Student: How does a binder grip a site where exposed strands put greasy side chains right beside acidic and basic ones? It has to cover the first kind without stranding the charges of the second. The target is 4a-hydroxytetrahydrobiopterin dehydratase from Rhodotorula.

Target sequence: MLAHVLSRQHGARVLSSVTQRMSSTSNAALRRQLASPESLEGLQQKGWIVASGPGEGTQKLTRDYKFPNFIEAWGFMSRVAIWAEKLNHHPEWSNVYNRVSIALTTHDEGNRLTALDVKMADRIEQLAGEQAS

Starting nanobody: DVQLQASGGGSVQAGGSLRLSCVASQNIFDFLVMGWYRQVPGSQRERVALISLTVTGYAGSVEGRFTISRDNAKNSIYLQMNNLKPEDSAVYYCRADDDGPYWGQGTQVTVSS

A model of the two together, with the target as the first chain:
Amino acid sequence: MLAHVLSRQHGARVLSSVTQRMSSTSNAALRRQLASPESLEGLQQKGWIVASGPGEGTQKLTRDYKFPNFIEAWGFMSRVAIWAEKLNHHPEWSNVYNRVSIALTTHDEGNRLTALDVKMADRIEQLAGEQAS
Amino acid sequence: DVQLQASGGGSVQAGGSLRLSCVASQNIFDFLVMGWYRQVPGSQRERVALISLTVTGYAGSVEGRFTISRDNAKNSIYLQMNNLKPEDSAVYYCRADDDGPYWGQGTQVTVSS
Repeated sequence: MLAHVLSRQHGARVLSSVTQRMSSTSNAALRRQLASPESLEGLQQKGWIVASGPGEGTQKLTRDYKFPNFIEAWGFMSRVAIWAEKLNHHPEWSNVYNRVSIALTTHDEGNRLTALDVKMADRIEQLAGEQAS
Repeated sequence: DVQLQASGGGSVQAGGSLRLSCVASQNIFDFLVMGWYRQVPGSQRERVALISLTVTGYAGSVEGRFTISRDNAKNSIYLQMNNLKPEDSAVYYCRADDDGPYWGQGTQVTVSS
């Protein structure tokens, strides 16, 4: 029992931990990597705005979305929330009826834009596209 | 159908100022993003300044010199361009985004040395 329980916990934790640690390490590395101008330009082409943040040298990556009604906006927000938790990267955001405003920044990089902000924005774009179809 | 009418272009000496205006045919509160783009012959249109309900954003080459603003009562956005340089010479276009992009007609800005 002890050897089997330890083996199962060790093996399961190793597979789960490797998958989670590889994912977390990848996201952790992206959180410390400033966003490239090319990646930001790609997002700006889709309607994202790089705006000044509240302090000197800070930035936010922002996008507004409009849906047919609140049900669709809430469904979109629910999917974004799940992915924000999966990536351990949560937006500043608001919703008024059918409009959703999203802002991304990396707080522990001095509220600058990182590759993780770009990764989260790309996922949000994918979710918005799936919502429209 | 959305109509955007840009105006305020002209010729000015380097260091001078101009104010561009763009009037929309509908309530601009309905647009997700509005803004100004510019184009010199032989180049792609480049983003100059954008405004949403919550934020503004600028190209690095104009930040600190240009200011975008909106007046919902007049269904208008503006671009105040200060300390103009010859490289700011271009045709300026107003754009609005909703269910698709809408473009205004261009207005020429010419900055002489």

Tutor: Numbering runs sequentially along each chain, without an antibody scheme. The nanobody's CDR2 loop lies against the target's Ile49, Ala51 and Thr62, while CDR1 covers Asp64, Tyr65 and Lys66. The binder's framework Arg47 forms a salt bridge with the target's Glu41. All structures and binding outcomes here are computed, not measured. Each variant is built on and compared with the reference, the best design so far.

Student: The binder's Leu50, in CDR2, rests against the target's Ile49. What does L50I do?

Tutor: Predicted affinity falls sharply, and no reliable binding pose emerges. Isoleucine is just as greasy but branches closer to the backbone, so shape probably matters here.

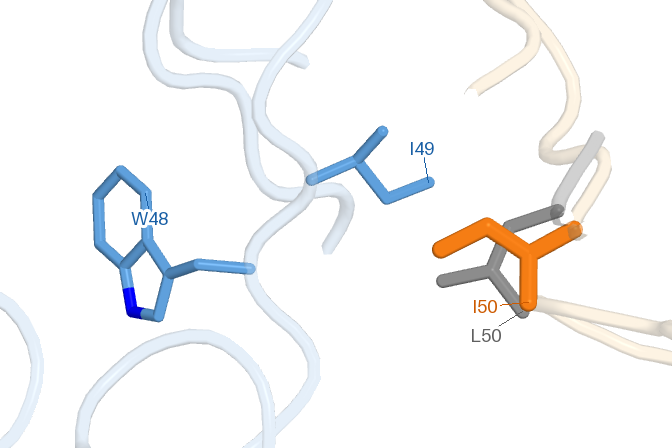
L50I near the target's Trp48 and Ile49, with the old side chain in gray, the new one in orange and target residues in blue. Each close-up shows one of several predicted models, with close polar atoms joined by dashes; a bond that most other predictions lack is treated as absent in the text.

Student: What about L53I? That CDR2 leucine lies against the target's Arg99.

Tutor: Predicted affinity hardly moves, so the reference stays. Ile53 only grazes Asp64 and Arg99, while the binder's Asp30 gains a backbone hydrogen bond to Arg99. Leucine's exact shape seems unimportant at this position.

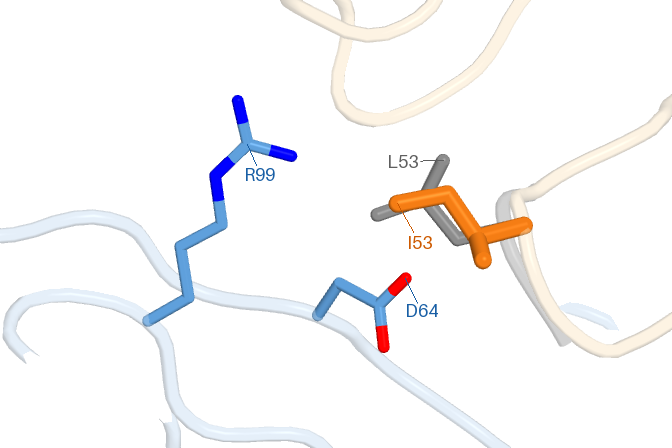
L53I beside the target's Asp64 and Arg99.

Student: Val55 in CDR2 touches the target's Ile49, Ala51 and Thr62. How does V55A fare?

Tutor: Predicted affinity rises substantially, and this becomes the reference. Ala55 keeps only Thr62. The binder's Leu32 also loses contact with Tyr65, and its Val33 with Ile49. Lost contacts don't explain a gain, but valine may be too bulky for the loop to settle comfortably.

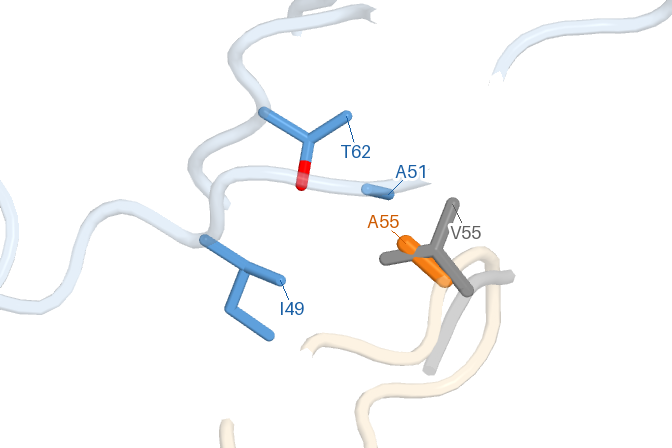
V55A with the target's Ile49, Ala51 and Thr62.

Student: And I51P+G57D? In CDR2, Ile51 brushes the target's Ile49, and Gly57 brushes Ile49 and Val50.

Tutor: There is a steep fall in predicted affinity, with no dependable pose. Proline could disrupt the binder's backbone, or aspartate could crowd a greasy patch with charge. Either might be responsible.

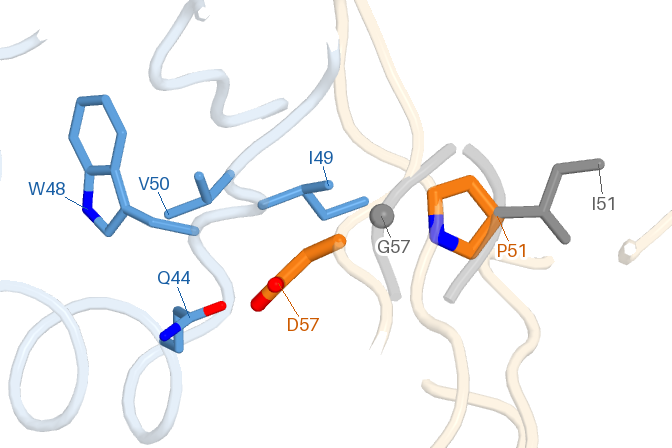
I51P+G57D laid onto the earlier design's pose, near the target's Trp48, Ile49 and Val50.

Student: The binder's Leu53 now only skims the target's Asp64 and Arg99, and Ala55 sits on Thr62. What happens with L53R+A55V?

Tutor: Predicted affinity falls. Arg53 lies against Arg99, putting positive charges close together. Val55 recovers its former contacts, and the binder's Val33 returns to Ile49. Repulsion may contribute, but undoing the favorable alanine could be enough by itself.

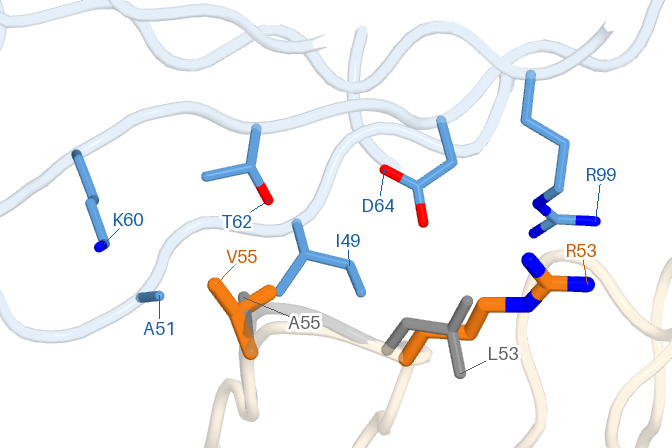
L53R+A55V among the target's Ile49, Ala51, Thr62, Asp64 and Arg99.

Student: Consider Y58M+D98Q. Tyr58 in CDR2 grazes the target's Val50, and Asp98 in CDR3 forms a salt bridge with Lys66.

Tutor: Predicted affinity is essentially level, and neither mutation is kept. Neither new residue holds a steady target contact, though the binder's Arg47 gains a hydrogen bond to Gln44. The Lys66 bridge looks dispensable, perhaps because water competes well for such charges.

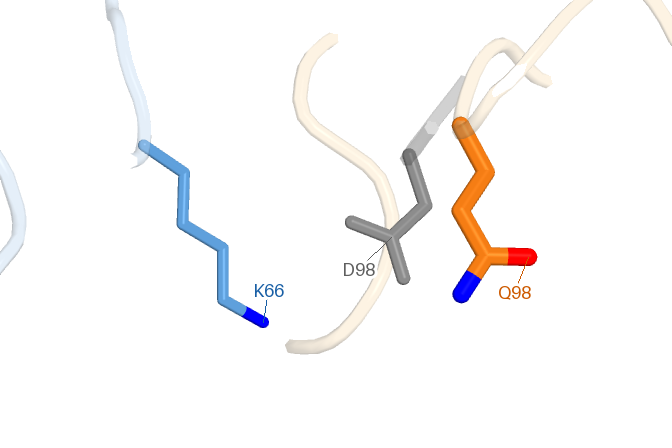
D98Q near the target's Lys66.

Student: What of F29L+L53S? Phe29 in CDR1 makes a backbone hydrogen bond to the target's Arg99, and Leu53 lightly touches Asp64 and Arg99.

Tutor: This pair raises predicted affinity and becomes the reference. Leu29 preserves the backbone bond, and Ser53 hydrogen-bonds to Asp64. A small hydroxyl plausibly suits that charged neighborhood better than a hydrocarbon, although the two mutations' shares can't be separated.

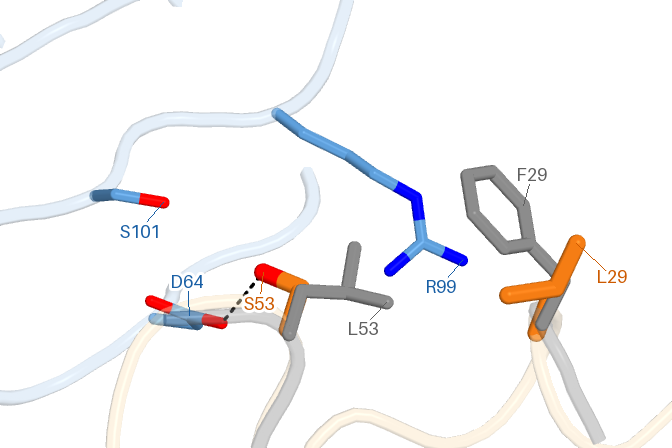
F29L+L53S with the target's Asp64, Arg99 and Ser101.

Student: The binder's Ala55 rests on the target's Thr62. What does A55I give?

Tutor: A large fall in predicted affinity, and the complex has no trustworthy pose. Together with alanine's advantage over valine, this suggests little room for a branched side chain.

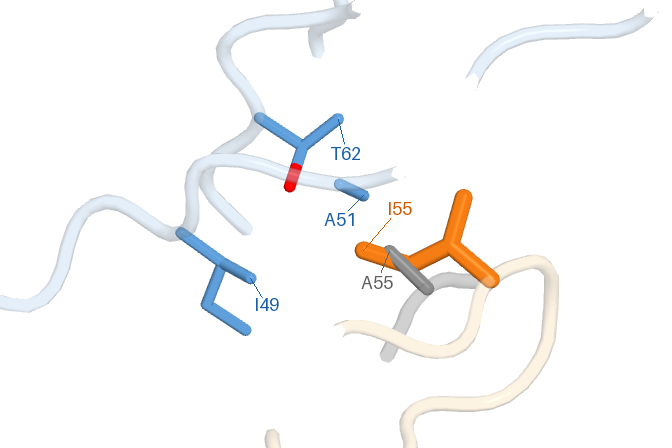
A55I beside the target's Ile49, Ala51 and Thr62.

Student: Val33 in CDR1 makes only glancing contact with the target's Gly47 and Ile49. How about V33Y?

Tutor: Predicted affinity falls. Tyr33 lies against Ile49 and Asp64 and hydrogen-bonds to Arg63 and the backbones of Gly47 and Asp64. The binder's Arg47 gains a bond to the Gln44 backbone but loses its Glu41 salt bridge, and Asp30 loses its backbone bond to Lys66. The ring may win local contacts by pushing the rest of the interface out of place.

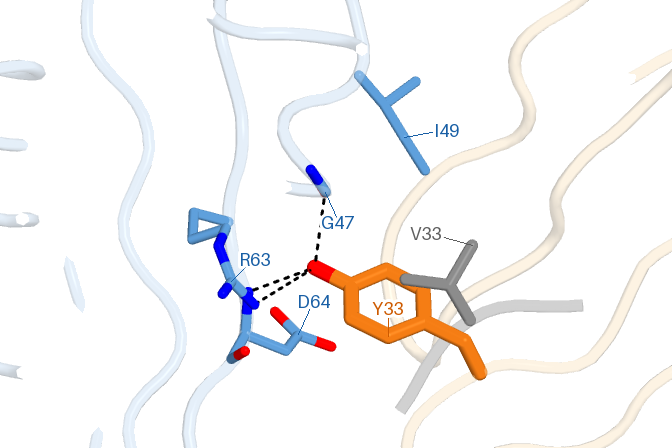
V33Y among the target's Gly47, Ile49, Arg63 and Asp64.

Student: Take L32M+G57R. Leu32 in CDR1 covers the target's Asp64, Tyr65 and Lys66, while Gly57 skims Ile49 and Val50.

Tutor: Predicted affinity falls heavily, leaving no credible pose. Both variants that put a charged side chain at 57 fare this way, so glycine's small size may matter. Each carries another mutation, however, which leaves the cause open.

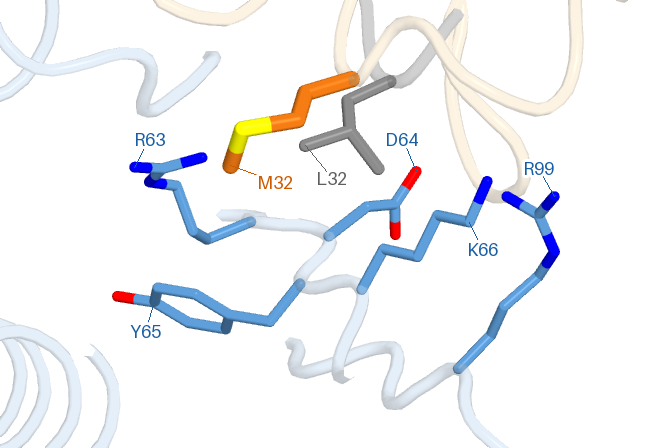
L32M near the target's Asp64, Tyr65 and Lys66.

Student: What does L50Y do to the binder leucine that sits on the target's Ile49?

Tutor: It brings a large fall in predicted affinity, and the pose becomes uncertain. Since both an isomer and a larger aromatic residue do this, leucine's particular fit against Ile49 is probably important.

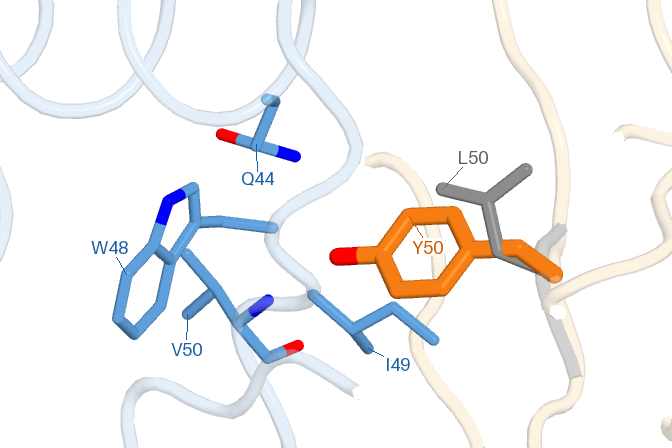
L50Y laid onto the earlier design's pose, near the target's Trp48 and Ile49.

Student: And L32N+S53T? The binder's Leu32 spans the target's Asp64, Tyr65 and Lys66, and Ser53 hydrogen-bonds to Asp64.

Tutor: Predicted affinity is about the same, so the reference holds. Asn32 still covers Asp64 and Tyr65, though not Lys66, and Thr53 keeps the hydrogen bond. Asparagine is roughly leucine's size, which suggests that size counts for more than greasiness at 32.

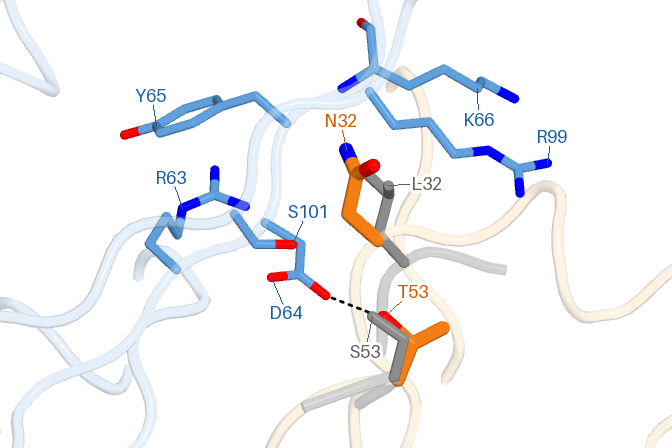
L32N+S53T with the target's Asp64, Tyr65, Lys66 and Arg99.

Student: In CDR1, Asp30 makes backbone hydrogen bonds to the target's Lys66 and Arg99, and Phe31 grazes Arg99. What follows from D30W+F31Y?

Tutor: Predicted affinity falls. Trp30 retains only the Lys66 bond, and Tyr31 stays at the fringe of Arg99. Losing the other bond, or a negative charge near two basic residues, could account for it, though the tyrosine may contribute.

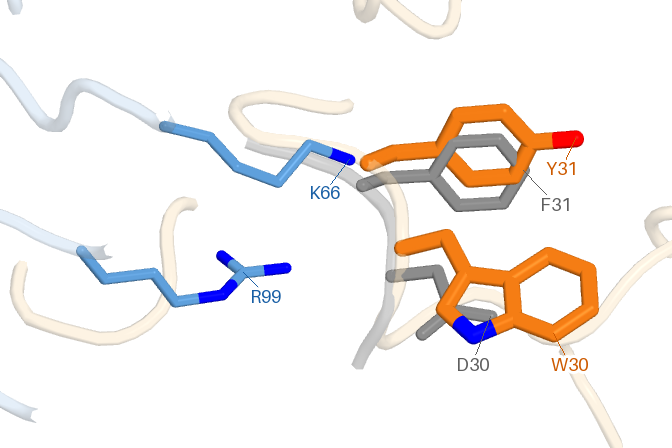
D30W+F31Y beside the target's Lys66 and Arg99.

Student: How does L32F+S53Y compare? It replaces the binder's leucine over the target's Asp64, Tyr65 and Lys66, and the serine bonded to Asp64.

Tutor: Here predicted affinity falls. Phe32 leaves those residues for Arg63. Tyr53 lies against Asp64 and Arg99, with a backbone hydrogen bond to Asp64, and the binder's Ser52 also bonds to Asp64. The two rings likely take too much room to preserve the earlier fit.

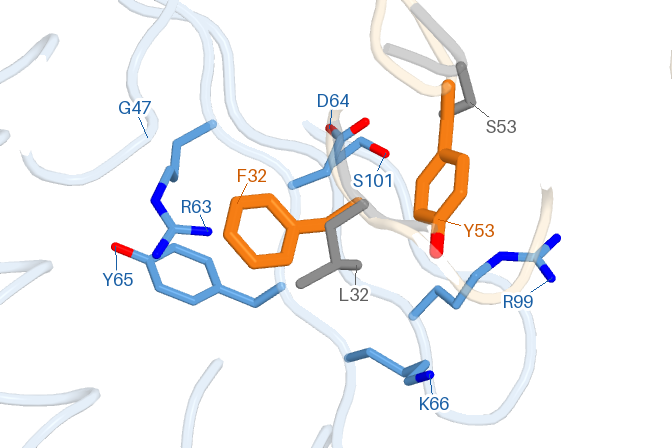
L32F+S53Y around the target's Arg63, Asp64, Tyr65, Lys66 and Arg99.

Student: What about A55G+T56D? In CDR2, Ala55 contacts the target's Thr62, and Thr56 skims Ile49, Val50, Ala51 and Ser52.

Tutor: The pair lowers predicted affinity. Gly55 loses Thr62 and merely brushes Ile49 and Ala51, while Asp56 stays as peripheral as threonine. The binder's Thr54 gains hydrogen bonds to Lys60 and Thr62 and rests against the latter. Glycine may loosen the loop, or aspartate may suit the largely nonpolar strand poorly.

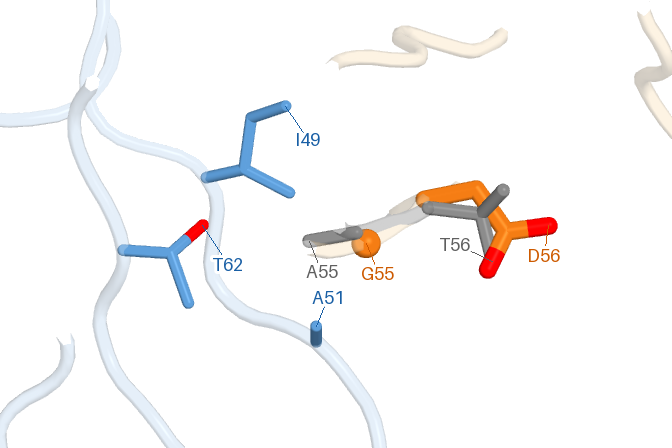
A55G+T56D near the target's Ile49, Ala51 and Thr62.

Student: The binder's Leu29 has a backbone bond to the target's Arg99, and Leu32 covers Asp64, Tyr65 and Lys66. What does L29V+L32Y do?

Tutor: Predicted affinity falls a long way. Val29 keeps the bond, but Tyr32 shifts onto Arg63 and Asp64, and the binder's Ser53 and Thr54 form new hydrogen bonds to Asp64. Like phenylalanine, tyrosine abandons Tyr65 and Lys66, hinting that rings fit badly at 32, though neither is tried alone.

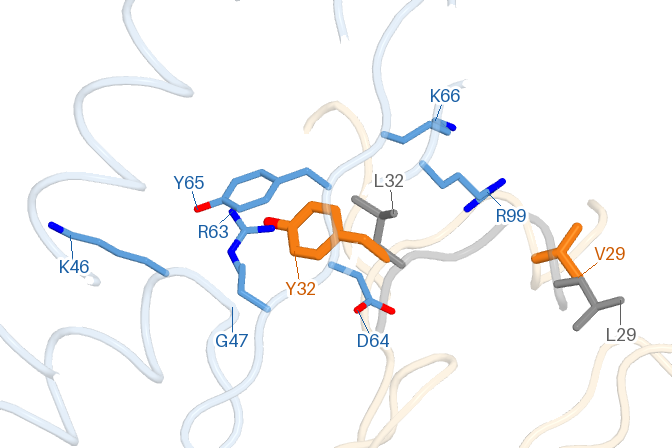
L29V+L32Y with the target's Arg63, Asp64, Tyr65, Lys66 and Arg99.

Student: And T56V+D97L? The binder's Thr56 skims the target's strand from Ile49 to Ser52, while Asp97 in CDR3 has no lasting target contact.

Tutor: Predicted affinity rises, making this the reference. Val56 grazes Ile49, Val50 and Ala51, and Leu97 grazes Gln44, Gln45 and Gly47. The binder's Val33 settles on Gly47 and Ala55 on Ile49, while Thr54 hydrogen-bonds to Asp64. Both Asp30's backbone bond and Asp98's salt bridge to Lys66 disappear. Less polar edges may let the binder sit closer, but neither mutation can take sole credit.

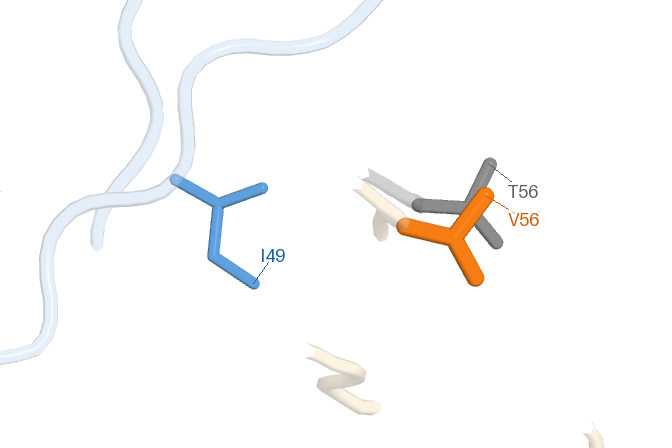
T56V beside the target's Ile49.

Student: The binder's Ser52, in CDR2, lightly touches the target's Ile49 and Asp64. What comes of S52T?

Tutor: Predicted affinity falls sharply. Thr52 makes the same faint contacts, but the binder's Val33 leaves Gly47, Ala55 leaves Ile49, and Thr54 loses its bond to Asp64. Asp98 regains the Lys66 bridge. The added methyl may disturb how CDR2 seats itself.

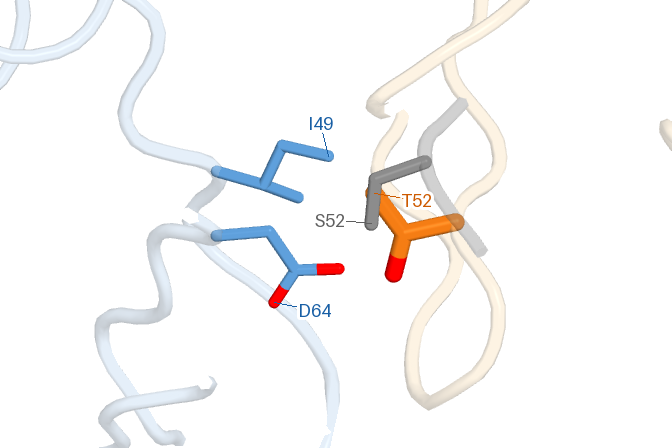
S52T with the target's Ile49 and Asp64.

Student: Which design comes out best overall?

Tutor: The one carrying F29L+L53S+V55A+T56V+D97L. Its predicted affinity is far above the starting design's, and its interface is modelled with confidence.

Final nanobody: DVQLQASGGGSVQAGGSLRLSCVASQNILDFLVMGWYRQVPGSQRERVALISSTAVGYAGSVEGRFTISRDNAKNSIYLQMNNLKPEDSAVYYCRALDDGPYWGQGTQVTVSS

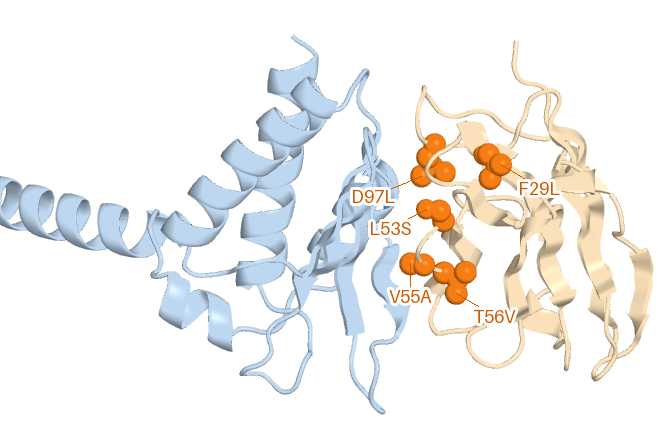
The whole final complex, with the target in pale blue, the binder in pale orange and side chains that differ from the start as orange spheres.

Student: So what does this target want from a binder?

Tutor: The predictions favor a close fit with modest side chains. Around the target's Ile49 and Thr62, they favor leucine at binder position 50, serine at 52 and alanine at 55. The target's Asp64 takes hydrogen bonds from small hydroxyl residues at 53 and 54. A leucine-sized residue at 32 covers Asp64 and Tyr65, Val33 rests on Gly47, and the binder's Arg47 holds Glu41 and Gln44. Nonpolar residues at 56 and 97 are favored as a pair, while the salt bridge to Lys66 appears optional.

They argue against extra branching at 52 or 55, isoleucine or tyrosine at 50, and tyrosine at 33. With less certainty, because the mutations come in pairs, they disfavor rings at 32, charge at 57 and a positive side chain facing the target's Arg99. Above all, they favor keeping the loops well seated over adding contacts through bulk.